# A nanobody against the fimbrial subunit SMF-1

The starting design is a nanobody (VHH) of 115 residues that rests its three CDR loops against a patch made mostly of loops on the bacterial major fimbrial subunit SMF-1. All structures and outcomes here are computed rather than measured, and real binding may differ.

Target sequence: MLAAAPLAANAADGTITFNGKVTDKTCTISTPGGKDFAVNLPTVSKNTLATAGAVAGRTPFAINLTKCSAGNVATYFEPGSTVDFNTGRLLNQASANAATNVQLQLLGSNNQVLPIKAAGAGLAQTNSQWVTVGTDGSADLNYYAEYYATAAATPGDVTSSVKYTIIYN

Starting nanobody: QVQLQESGGGLVQAGGSLRLSCAVSGITFSLAAMYWYRQAPGKQRELVAIILSSGSTRYADSAKGRFTISRDNTKNTVYLQMDNLKPEDTAVYYCNADRGSDEYWGQGTQVTVSS

In silico complex, binder last:
């Protein structure tokens, strides 16, 4: 008696496996403006942003953490609808009188570009530094934002936003 | 056993000053961040001031310019100097230390500011 050959088990092209971890580690966000805060960049001339790749108005900001679990923390800036998928820069979301050919670029505490893109498993985003929680349970996560010209910028308003999540290791 | 004991509360007229103290034992005080909170009747407990182990300070908007948090690591004591007090500052003031999952609260000290 011959065994019947098994039929093809699926009509799919492949399998995607998702891996992750949820931790009981936590921090409190103690940034003076609260967890939902604004970063105000200086007003710059379109002439400073006249060619693709020009940058201007680098502005520091921080996420201040207290009451953290021991370990290391970093900011994960959420890739989403406000983010240019290909470059990891923030899109101008101004609803009226929008400047054109300008995006917002994030940088880490080392002044190196932080593209808002997914990181590899268990990794922080490029130049989003891991910061060791102090013995007092505090950590400061330091960044910069700046204008980035994708071509000769036109005058107008620049507004964007990004959701962020504290990640732990 | 960690113990936090507040003192220095009381009744004061508007425009007056008080200095709160919180004596801490049972932790390495010089390595801890210390907090002052307050809770008015019918309101939620709110943060007033933070002092980190480095000595860096942060204040709620309601406290800026009027209150000063400080620490004395030789006495294991954190202070809250409260100046130009207003009736809305009337509350129970709590000392707090937190090291991740290890949270400690004092019993609180009453501050009453009369108009």

Residues are numbered sequentially along each chain, without an antibody numbering scheme. The target's Lys67 forms salt bridges with the binder's Asp98 and Glu103, takes hydrogen bonds from Tyr37 and Asn96, and lies against Tyr35. The target loop from Thr135 to Ser138 meets the binder's Leu31, Ala33, Leu52, Ser53 and Arg99, while the binder's Arg58 reaches the target's Asp140.

## The CDR1 and CDR2 surface

What happens with threonine in place of Arg58, the CDR2 residue that forms a salt bridge with the target's Asp140, hydrogen-bonds to Ser30 and rests against Asn64?

Predicted binding is weaker, and the starting design remains the current lead. The variant has no reliable placement on the target, but threonine is short and uncharged, so the loss of the salt bridge is a likely cause.

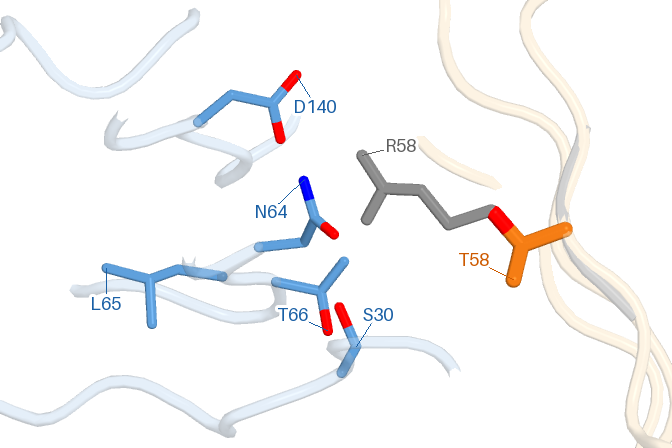
Threonine in place of Arg58, overlaid on the earlier pose, with the old side chain gray, the new one orange and target residues including Ser30, Asn64 and Asp140 blue. Throughout, dashed lines are the polar contacts of just the one model drawn; the text counts only contacts that most of the models share.

In CDR1, Ala33 sits against the target's Asp136. How does aspartate in place of Ala33 fare?

The replacement is expected to hurt and is dropped. Its contacts are uncertain, though a larger, negatively charged side chain could both crowd and repel Asp136.

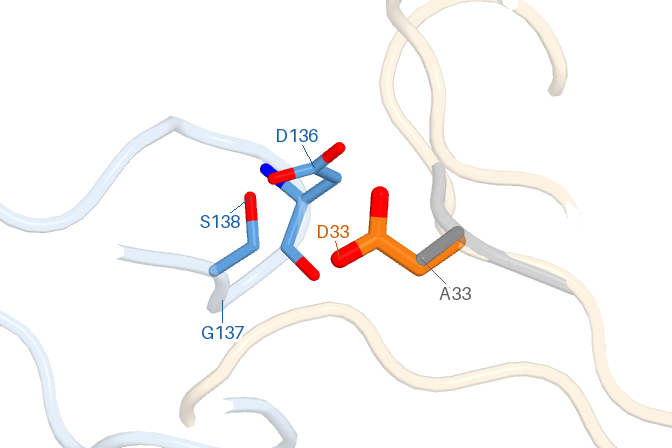
Aspartate in place of Ala33, overlaid on the earlier pose beside the target's Asp136, Gly137 and Ser138.

What about the opposite charge beside the target's Asp136, with lysine in place of Ala33?

This too is predicted to impair binding, and no clear binding arrangement emerges. Lysine could in principle pair with aspartate, so the result suggests that space matters here more than charge.

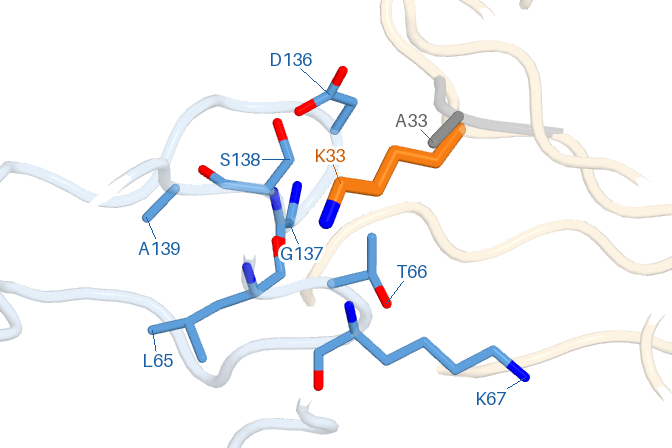
Lysine in place of Ala33, overlaid on the earlier pose among target residues including Thr66, Lys67 and Asp136.

How does arginine in place of Ala33 affect that same contact with the target's Asp136?

The modelled interface deteriorates, leaving the nanobody's position in doubt, and alanine stays. All three replacements are larger and charged, so the simplest reading is that this spot suits a small, neutral side chain.

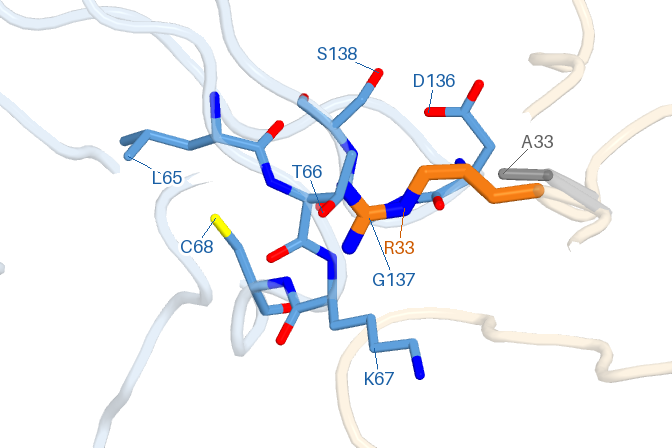
Arginine in place of Ala33, overlaid on the earlier pose near target residues including Lys67, Asp136 and Ser138.

The binder's Tyr35 lies against the target's Thr66 and Lys67. What follows from methionine in place of Tyr35?

This step is expected to reduce affinity, so tyrosine is retained. The new contacts cannot be trusted, but a flexible methionine probably makes a poor substitute for a flat ring supporting those target residues.

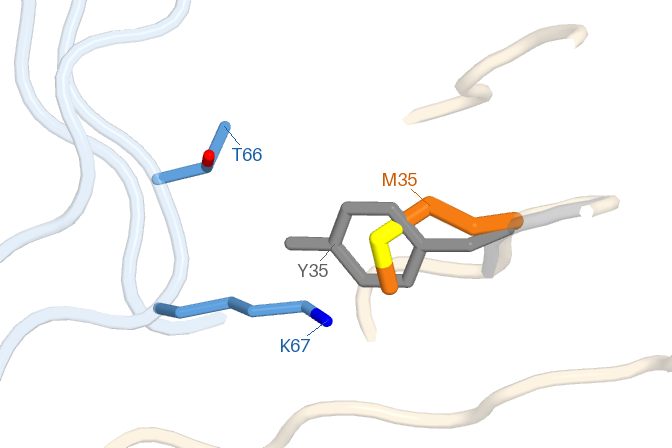
Methionine in place of Tyr35, overlaid on the earlier pose with the target's Thr66 and Lys67.

In CDR2, Ser53 nestles against the target's Asp136 and hydrogen-bonds to it through both backbone and side chain. What does isoleucine in place of Ser53 do?

It is predicted to impair binding and is set aside. The complex is too uncertain to read in detail. Isoleucine has no hydroxyl to offer the aspartate, which may explain the loss.

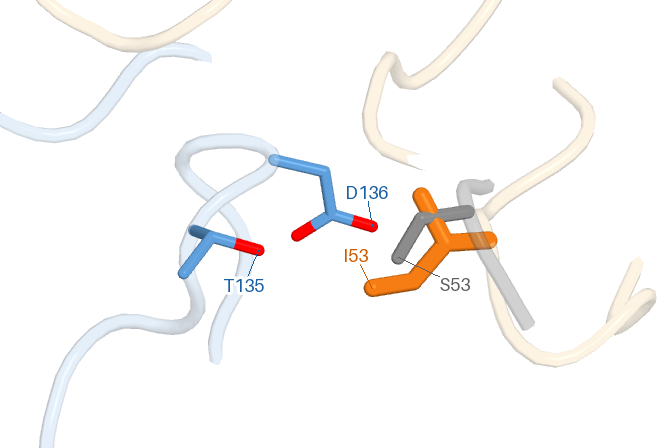
Isoleucine in place of Ser53, with the target's Thr135 and Asp136.

Next door, the binder's Leu52 leans on the target's Ser138. How does the design respond to asparagine in place of Leu52?

Predicted binding is weaker, with no dependable pose, and leucine stays. Asparagine is similar in size but polar, so the contact may rely on leucine's nonpolar surface, even though its partner is a serine.

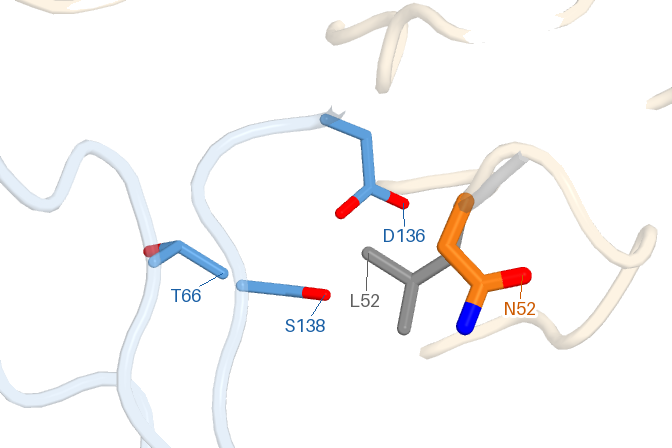
Asparagine in place of Leu52, overlaid on the earlier pose near the target's Thr66, Asp136 and Ser138.

The binder's Ile50 only grazes the target's Ser30 and Thr66. What is the effect of aspartate in place of Ile50?

The replacement is expected to hurt and is not kept. The faint original contacts do not explain this, and the variant's placement is unsettled. One possibility is that the aspartate must shed water without gaining a positive partner.

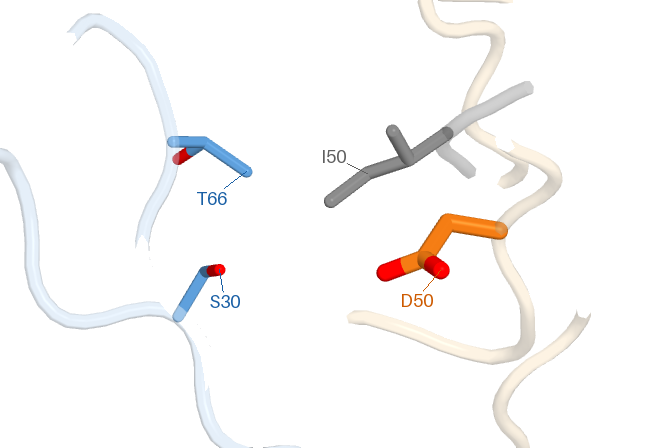
Aspartate in place of Ile50, with the target's Ser30 and Thr66.

## The CDR3 loop

In CDR3, Gly100 just brushes the target's Cys68. What comes of arginine in place of Gly100?

The modelled interface improves, and this variant becomes the current lead. Arg100 lies against the target's Ala70 and Thr135 and hydrogen-bonds to the backbone of Val133 and Gly134. The gain plausibly comes from reaching surface that glycine cannot, where backbone oxygens can accept hydrogen bonds from arginine.

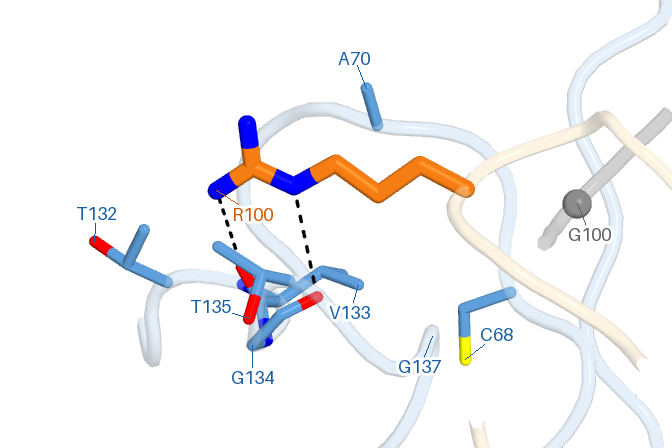
Arginine in place of Gly100, with target residues including Ala70, Val133, Gly134 and Thr135.

The binder's Glu103 forms a salt bridge with the target's Lys67. What happens with the shorter aspartate in place of Glu103?

Predicted binding is about the same, and the current lead keeps glutamate. Asp103 preserves the salt bridge, which suggests that either acid can serve. Elsewhere, Arg100 loses its contacts with the target's Ala70, Val133 and Gly134 at no evident cost, so those may not be essential.

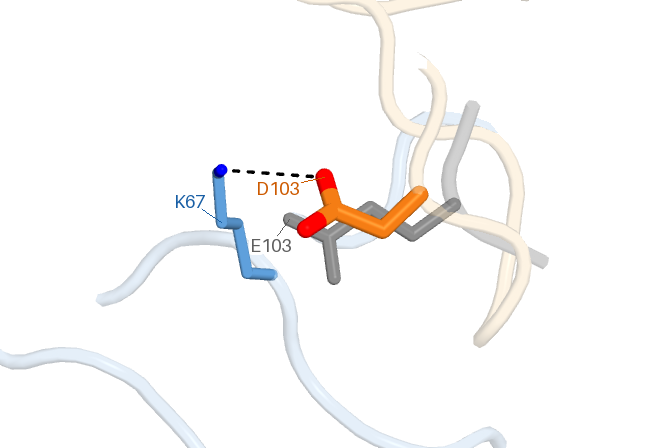
Aspartate in place of Glu103, with the target's Lys67.

## CDR2 beside the target's Asp136 and Ser138

How does tyrosine in place of Ser53 fare, at the position where serine hydrogen-bonds to the target's Asp136?

Predicted binding is far weaker than for the current lead, and the replacement is discarded. No trustworthy pose is available. Tyrosine has a hydroxyl, but carries it at the end of a bulky ring, probably too far out to reproduce serine's bond and with too little room to fit.

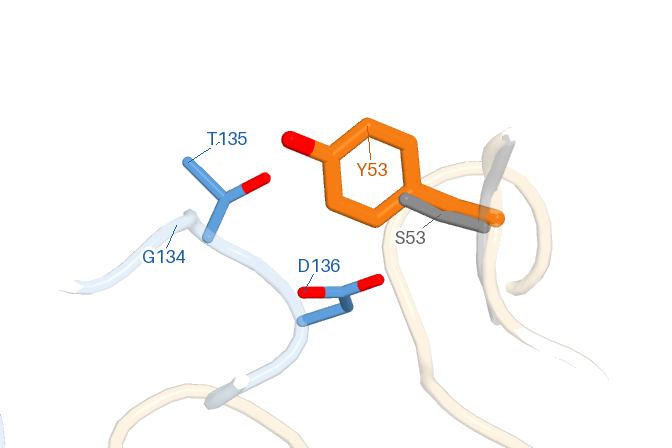
Tyrosine in place of Ser53, overlaid on the earlier pose with the target's Gly134, Thr135 and Asp136.

What does phenylalanine in place of Leu52 do where leucine meets the target's Ser138?

It is expected to reduce affinity, so leucine remains. How this variant sits is unclear. Since both a polar residue and a larger aromatic one fall short, the position seems to call for leucine's shape as well as its nonpolar character.

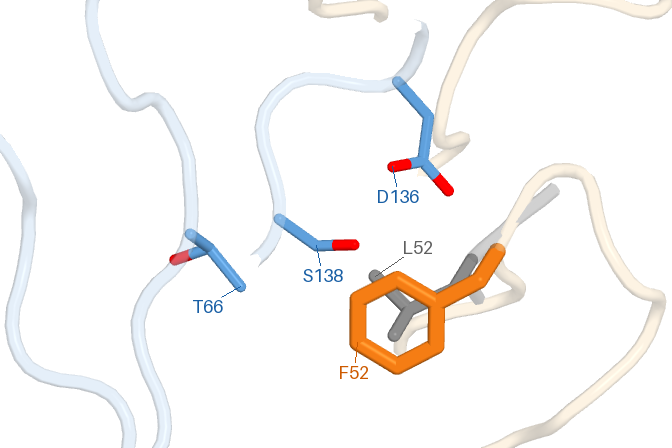
Phenylalanine in place of Leu52, with the target's Thr66, Asp136 and Ser138.

And what of alanine in place of Ser53, a smaller side chain facing the target's Asp136?

The modelled interface deteriorates, the pose becomes uncertain, and serine is kept. Alanine removes the hydroxyl without adding bulk, so crowding alone cannot account for the results at this position. Taken with isoleucine and tyrosine, it points to the value of a closely placed hydrogen bond to Asp136.

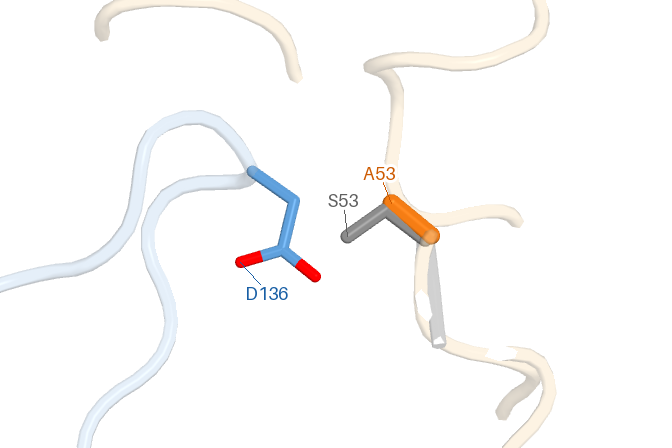
Alanine in place of Ser53, with the target's Asp136.

## CDR3 beside the target's Thr135 and Lys67

The binder's Arg99 hydrogen-bonds to the backbone of the target's Thr135 in the starting design, but in the current lead it only skims Thr135 and Asp136. What follows from leucine in place of Arg99?

This step is predicted to improve binding, and Leu99 joins Arg100 in the current lead. Leucine settles against Thr135. Arg100 gains a hydrogen bond between its own backbone and that of Thr135, while giving up its contacts with the target's Ala70, Val133 and Gly134. A closer fit of the loop along Thr135 may be the reason for the improvement.

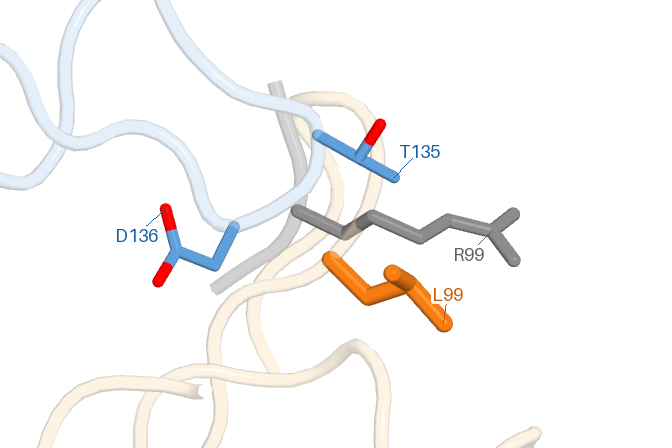
Leucine in place of Arg99, with the target's Thr135 and Asp136.

In the current lead, Asp98 touches the target's Lys67 without the salt bridge of the starting design. What is the effect of tyrosine in place of Asp98?

The replacement is expected to enhance affinity and is carried forward. Tyr98 lies against the target's Lys67, Cys68 and Gly137 and hydrogen-bonds to the backbone of Cys68. Around Lys67, the binder's Tyr37 trades a packing contact for a hydrogen bond, and Glu103 gains a packing contact. The ring probably covers more target surface than aspartate does, while Glu103 still balances the lysine's charge.

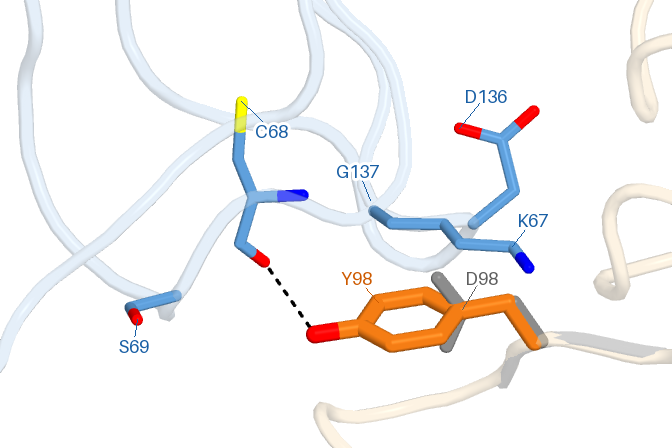
Tyrosine in place of Asp98, with target residues including Lys67, Cys68 and Gly137.

## The whole interface

The best design overall has tyrosine in place of Asp98, leucine in place of Arg99 and arginine in place of Gly100. Its predicted binding is far stronger than that of the starting design, and its interface is modelled with confidence.

Final nanobody: QVQLQESGGGLVQAGGSLRLSCAVSGITFSLAAMYWYRQAPGKQRELVAIILSSGSTRYADSAKGRFTISRDNTKNTVYLQMDNLKPEDTAVYYCNAYLRSDEYWGQGTQVTVSS

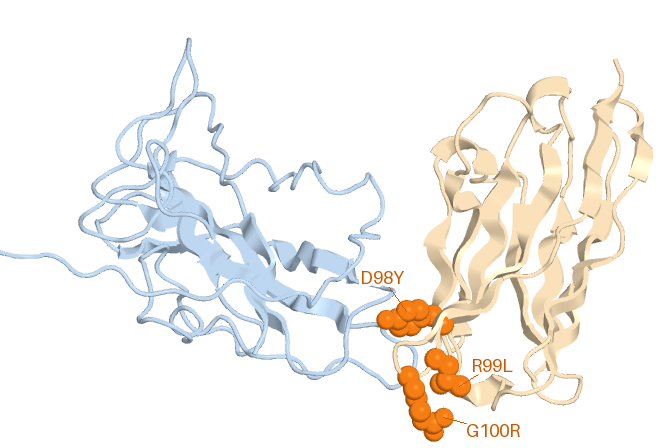
The whole final complex, with the target pale blue, the binder pale orange and the changed side chains Tyr98, Leu99 and Arg100 as orange spheres.

What does this target want from a binder?

The predictions favor surrounding the target's Lys67 with aromatic rings at binder positions 35 and 98, hydrogen-bonding partners such as Tyr37 and Asn96, and an acid of either length at 103. Along the target's Thr135, they favor a nonpolar leucine at 99 and a long side chain such as arginine at 100.

In CDR1 and CDR2, they favor the starting residues: a small alanine at 33 and a serine hydroxyl at 53 facing the target's Asp136, aliphatic side chains at 50 and 52 against Thr66 and Ser138, and arginine at 58 to reach Asp140. They argue against charged bulk at 33, methionine at 35, an acid at 50, a polar or aromatic residue at 52, a short neutral one at 58, and the loss of serine at 53, above all to a large ring.